Editing a Minibinder Against a Halobacterial DUF4288 Protein

The target is a DUF4288 domain-containing protein from Halobacteria. Its binding site is a largely helical surface with an adjoining loop.

Target sequence, which may be one domain of the protein: MGHRALVAYRRADRLFDLRYSHWGGQNLSLAAEISAESPLANGAIGADVLGDSIARERILPDFLDPCVHEMLYFVVPDREYAVTAYRVCWLEWGDGRDQGRGAIVETAVDDDRDVRTWFLATKTTLADVVEMGALSRRAAQAYLESRICENDGIVYTYGDPLETDSEYTPRPDSWLEDDSQRCGRNDENR

Starting sequence of the 64-residue minibinder: GIDPELKIKLEVILDIAEIDFDPAVIRPFIRMLRRRADNTDDGDDRRELRRTIRRLEDILERRQ

At the start, the binder's first helix lies across target residues Thr117, Trp118, Ala121, Thr122, Thr125 and Leu126, and reaches Leu135, Tyr143 and Arg147. Its second helix meets target Met132 and Ala134. Each candidate is made by editing the running best and is compared with it. All structures and binding effects described here are predicted by computation, and none has been measured.

1. The edit Val12Ser, in the binder's first helix, is predicted to be severely damaging. Valine sits among target Thr122, Thr125, Leu126 and Tyr143, whereas the serine candidate has no reliably modelled position on the target. A small polar side chain probably cannot replace the branched hydrocarbon in this pocket.

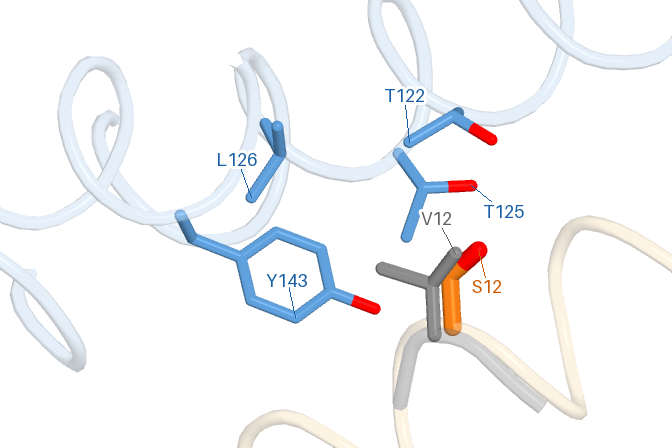
Val12Ser, with the old side chain in gray, the new one in orange, and target Thr122, Thr125, Leu126 and Tyr143 in blue. Throughout, dashed lines are the polar contacts of just the one model drawn; the text counts only contacts that most of the models share.

2. Val12Ala, at the same position, is also predicted to be severely damaging. Valine's packing again gives way to an uncertain placement. Alanine is nonpolar, so the shared problem with serine appears to be lost volume. The starting design remains the running best.

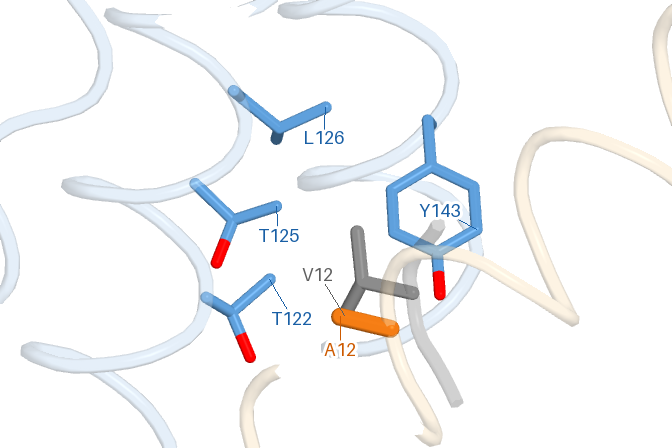
Val12Ala among target Thr122, Thr125, Leu126 and Tyr143.

3. Pro28Met and Met32Tyr, both in the second helix, are together predicted to be advantageous. Neither old residue touches the target consistently, but Met28 now rests against target Ala134 and Tyr32 against target Met132. The binder shifts, bringing its Phe29 onto target Ala134 and taking its Ile16 off target Tyr143. Added packing may help, as may removing a proline from a helix, though the edits cannot be credited separately. Both are carried forward.

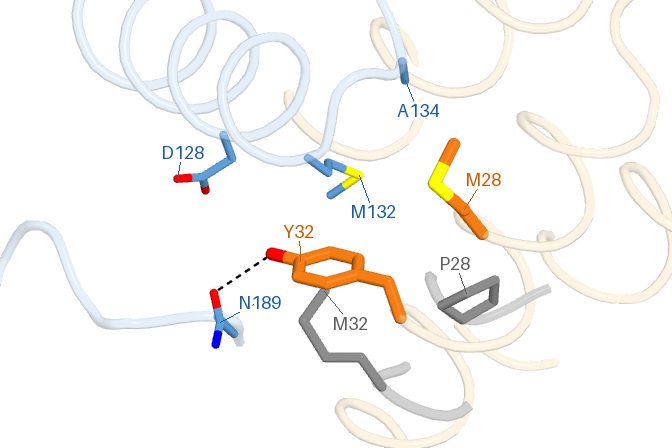
Pro28Met and Met32Tyr near target Asp128, Met132 and Ala134.

4. In the second helix, Phe29Tyr is predicted to be highly damaging. Phenylalanine lies against target Val129, Met132 and Ala134, while the edited binder cannot be placed with confidence. Tyrosine adds only a hydroxyl, which is probably costly to bury among these nonpolar side chains. Phe29 stays.

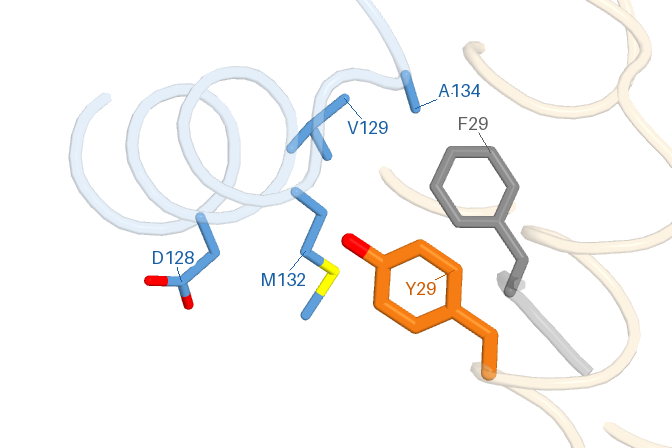
Phe29Tyr beside target Asp128, Val129, Met132 and Ala134.

5. This candidate combines Met28Phe in the second helix with Leu49Lys in the third, and is predicted to be strongly damaging. Beforehand, Met28 touches target Ala134 and Leu49 has no lasting target contact; afterwards, no dependable complex emerges. A rigid ring may fit poorly, or lysine may disturb the binder's own fold. Neither edit is kept.

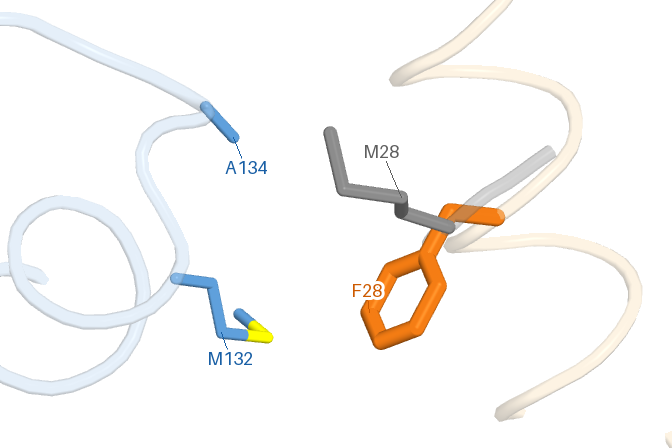
Met28Phe next to target Met132 and Ala134.

6. Val25Leu, in the second helix, is predicted to be damaging. Both side chains reach target Ala134, but binder Phe29 loses that residue and binder Tyr32 loses target Met132. A new contact between binder Ile19 and target Tyr143 does not compensate. The longer leucine may push its helix away from the surface, and valine is retained.

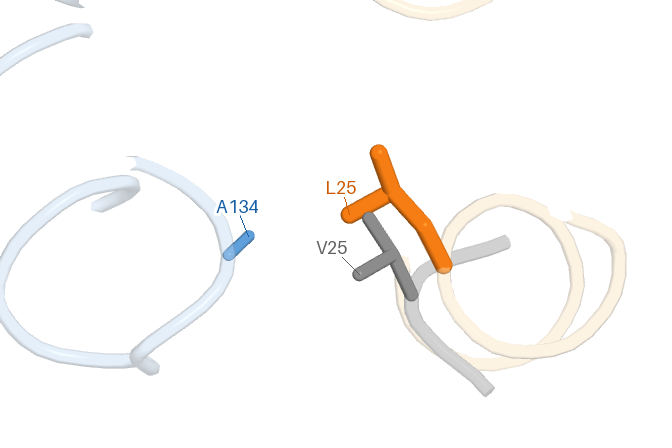
Val25Leu beside target Ala134.

7. Early in the first helix, Glu5Gln is predicted to be advantageous. Glutamine packs against target Ala121 as glutamate does. Binder Lys9 trades a salt bridge with target Asp128 for packing against Ala121 and a hydrogen bond to Thr124, while binder Ile13 gains target Thr125. Removing a negative charge may let the helix settle more closely. This candidate becomes the running best.

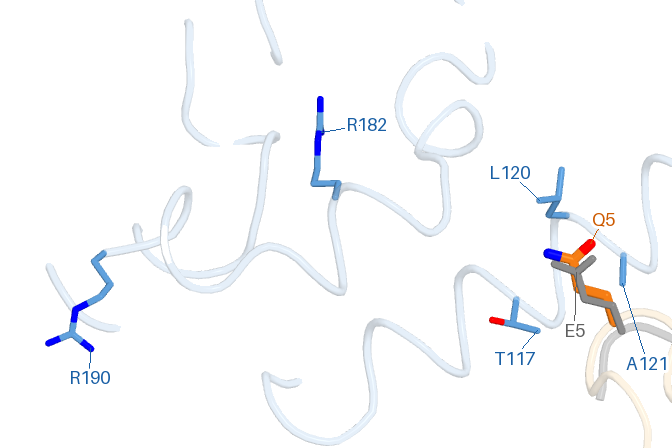
Glu5Gln near target Thr117, Leu120 and Ala121.

8. Asp58Arg, in the third helix, is predicted to be tolerated, with essentially no change. Neither side chain makes a persistent target contact, which probably explains why reversing the charge matters so little. The edit is not carried forward.

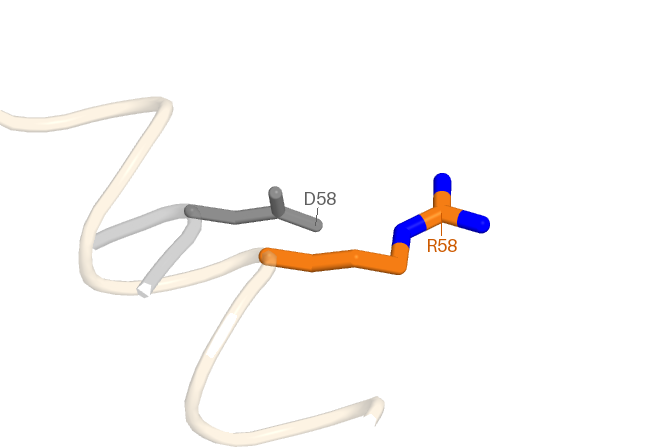
Asp58Arg, with no target residue close enough to be drawn.

9. Phe29Tyr, now made alongside Gln5, is again predicted to be highly damaging. In place of phenylalanine's contacts with target Val129, Met132 and Ala134, there is no trustworthy bound arrangement. The change in the first helix does not appear to ease the cost of the hydroxyl, and the running best stands.

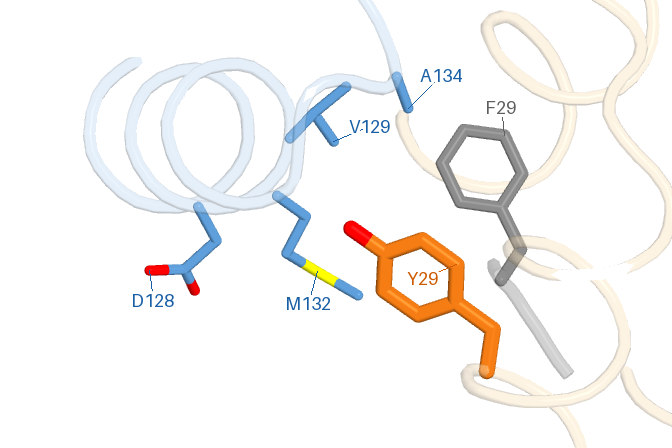
Phe29Tyr with target Asp128, Val129, Met132 and Ala134.

10. Pairing Asp15Gly in the first helix with Tyr32Phe in the second is predicted to be severely damaging. In the running best, Asp15 packs against and hydrogen-bonds to target Tyr143 and forms a salt bridge with target Arg147. Tyr32 lies against target Asp128 and Met132, hydrogen-bonding to the former. The candidate's placement is uncertain. Both edits remove polar groups, and glycine also tends to destabilize helices, so either could be responsible. Both are dropped.

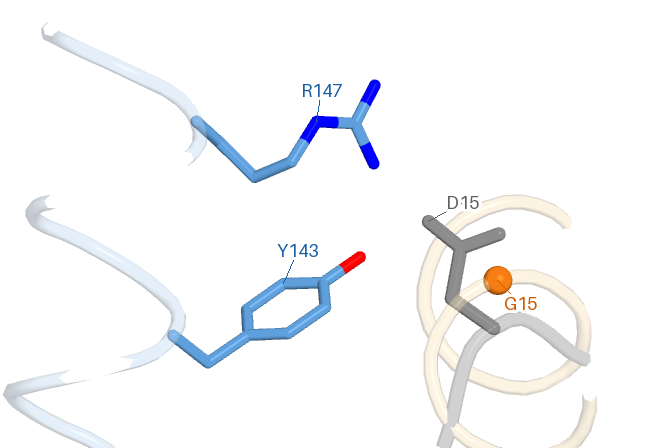
Asp15Gly beside target Tyr143 and Arg147.

11. The first-helix edit Ile16Val is predicted to be damaging. Valine still touches target Val129 and Leu135, and binder Ile8 gains target Thr122. However, binder Lys9 loses target Ala121 and Thr124, and binder Ile13 loses target Thr125. Isoleucine's extra carbon may help set how the helix lies, and Ile16 stays.

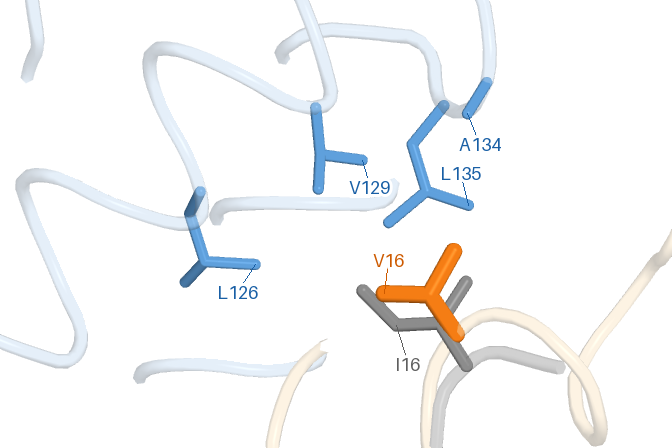
Ile16Val among target Leu126, Val129, Ala134 and Leu135.

12. Lys9His, also in the first helix, is predicted to be damaging. Lysine's packing against target Ala121 and hydrogen bond to Thr124 give way to packing and a hydrogen bond at target Thr125. That exchange alone does not explain the result, although a rigid ring may be harder to accommodate than a flexible chain. The edit is set aside.

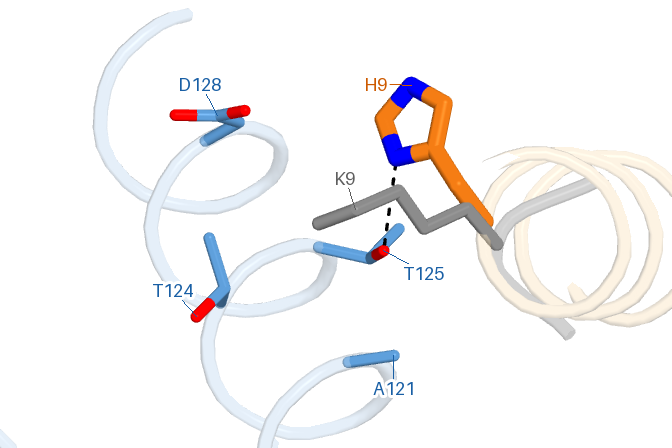
Lys9His near target Ala121, Thr124, Thr125 and Asp128.

13. On the second helix, Tyr32Arg is predicted to be damaging. Arginine keeps the contact with target Met132 but, despite its complementary charge, does not take over tyrosine's interactions with target Asp128. Binder Ile13 and Phe29 also lose target Thr125 and Ala134, respectively. Tyrosine seems better shaped for this spot and is retained.

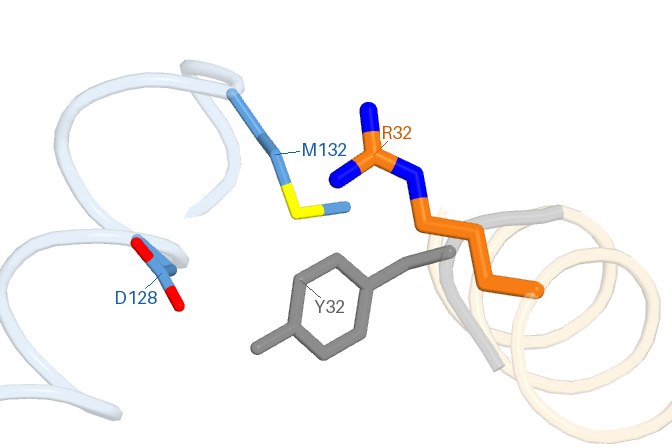
Tyr32Arg beside target Asp128 and Met132.

14. Tyr32Gln and Arg36Lys, both in the second helix, are jointly predicted to be damaging. Glutamine only grazes target Met132 and lacks tyrosine's hydrogen bond to target Asp128, while position 36 has no regular target contact with either residue. Binder Lys9 and Ile13 lose their hold on target Ala121, Thr124 and Thr125. Loss of the tyrosine is the likelier cause, though it is not isolated here. Neither edit is kept.

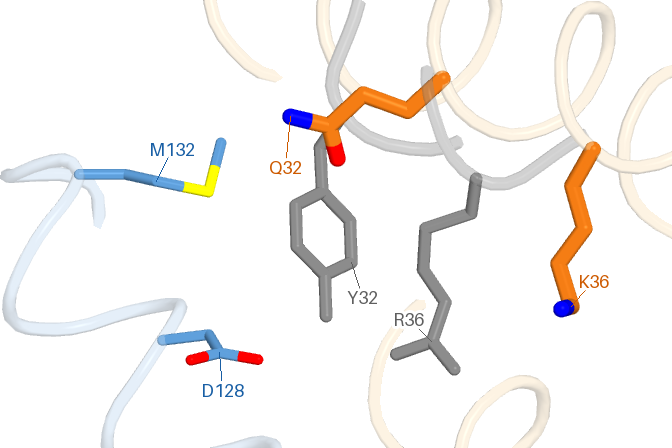
Tyr32Gln and Arg36Lys with target Asp128 and Met132.

15. Lys9Ala, in the first helix, is predicted to be advantageous. Alanine gives up lysine's contact with target Ala121 and hydrogen bond to Thr124, and rests against target Thr125. Histidine also reaches Thr125, so the benefit probably comes from alanine's compact fit or its strong preference for helices. This candidate becomes the running best.

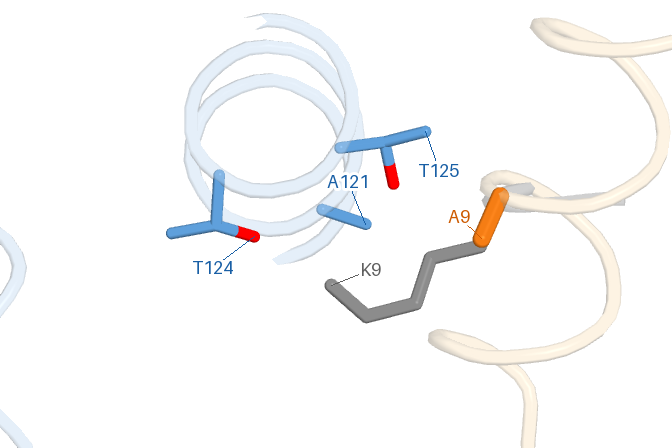
Lys9Ala near target Ala121, Thr124 and Thr125.

16. Phe29Tyr with the loop edit Asp41Thr is predicted to be strongly damaging. Tyrosine keeps phenylalanine's contacts with target Val129, Met132 and Ala134, and position 41 has no stable target contact before or after. However, binder Met28 leaves target Ala134, and binder Tyr32 no longer packs against target Asp128. The hydroxyl may be displacing its neighbors, though a contribution from Thr41 cannot be excluded. Both edits are dropped.

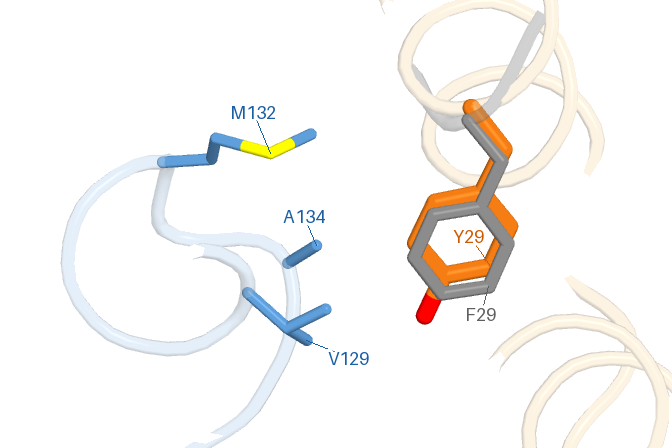
Phe29Tyr beside target Val129, Met132 and Ala134.

17. Made alone on the running best containing Ala9, Phe29Tyr is predicted to be strongly damaging, so the loop edit is not needed for such a loss. The ring still meets target Val129, Met132 and Ala134, while binder Tyr32 loses its packing against target Asp128. So modest a change hardly explains the outcome, which again suggests a cost for burying the hydroxyl. Phe29 stays.

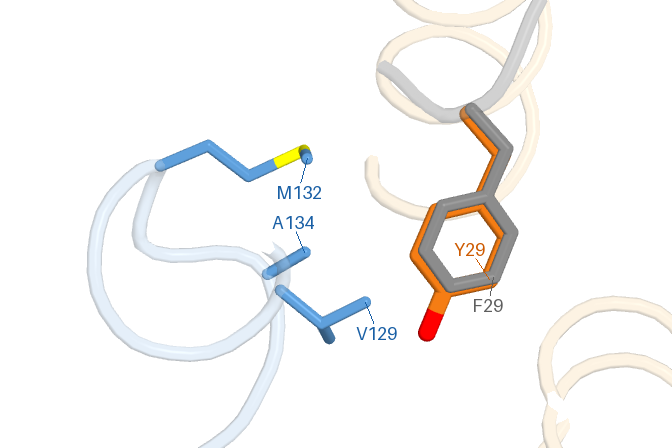
Phe29Tyr with target Val129, Met132 and Ala134.

18. Ile16Leu in the first helix and Phe29Tyr in the second are together predicted to be severely damaging. Leu16 keeps target Val129 and Leu135 and adds Tyr143; binder Asp20 gains target Leu135, and binder Phe21 gains target Val129 and Ala134. Yet Tyr29 retains only target Met132, binder Met28 loses target Ala134, and binder Tyr32 parts from target Asp128. Phe29Tyr could account for the result, leaving leucine's own effect unknown. Neither edit is kept.

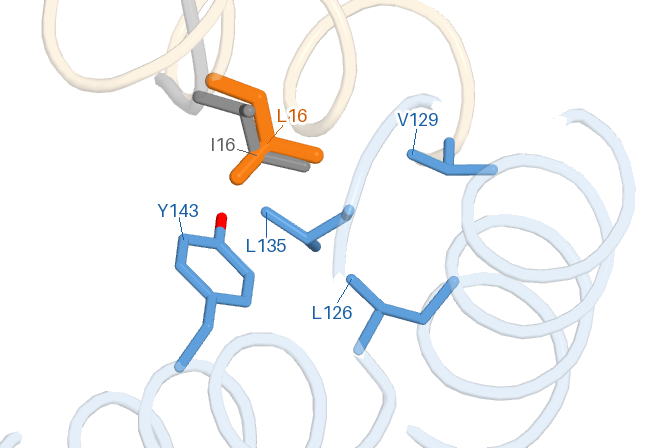
Ile16Leu among target Leu126, Val129, Leu135 and Tyr143.

The best design overall is candidate 15, which carries Glu5Gln, Lys9Ala, Pro28Met and Met32Tyr. It is predicted to be a large improvement on the start, and its interface is modelled with confidence.

Final sequence: GIDPQLKIALEVILDIAEIDFDPAVIRMFIRYLRRRADNTDDGDDRRELRRTIRRLEDILERRQ

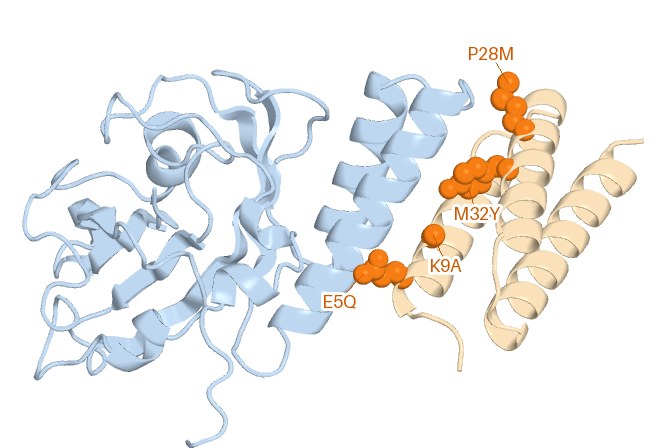
The final complex, with the target in pale blue, the binder in pale orange, and side chains that differ from the start as orange spheres.

Against this target, the predictions favor two helices presenting a closely fitted, mostly nonpolar face. On the binder's first helix, they favor valine at position 12, among target Thr122, Thr125, Leu126 and Tyr143, and isoleucine at 16, against target Val129 and Leu135. Neutral glutamine is preferred at 5 and compact alanine at 9. Binder Ile8 and Ile13 add packing, and Asp15 engages target Tyr143 and Arg147, although none of these three is edited alone.

On the second helix, the predictions favor phenylalanine at 29 for the patch formed by target Val129, Met132 and Ala134. They also favor methionine at 28, along target Met132 to Ala134, together with tyrosine at 32, which both packs and hydrogen-bonds to target Asp128. They weigh against a longer leucine at 25, a shorter valine at 16, histidine at 9 and flexible polar replacements at 32. The clearest things to avoid, by these predictions, are shrinking the side chain at 12 and adding a hydroxyl to the ring at 29.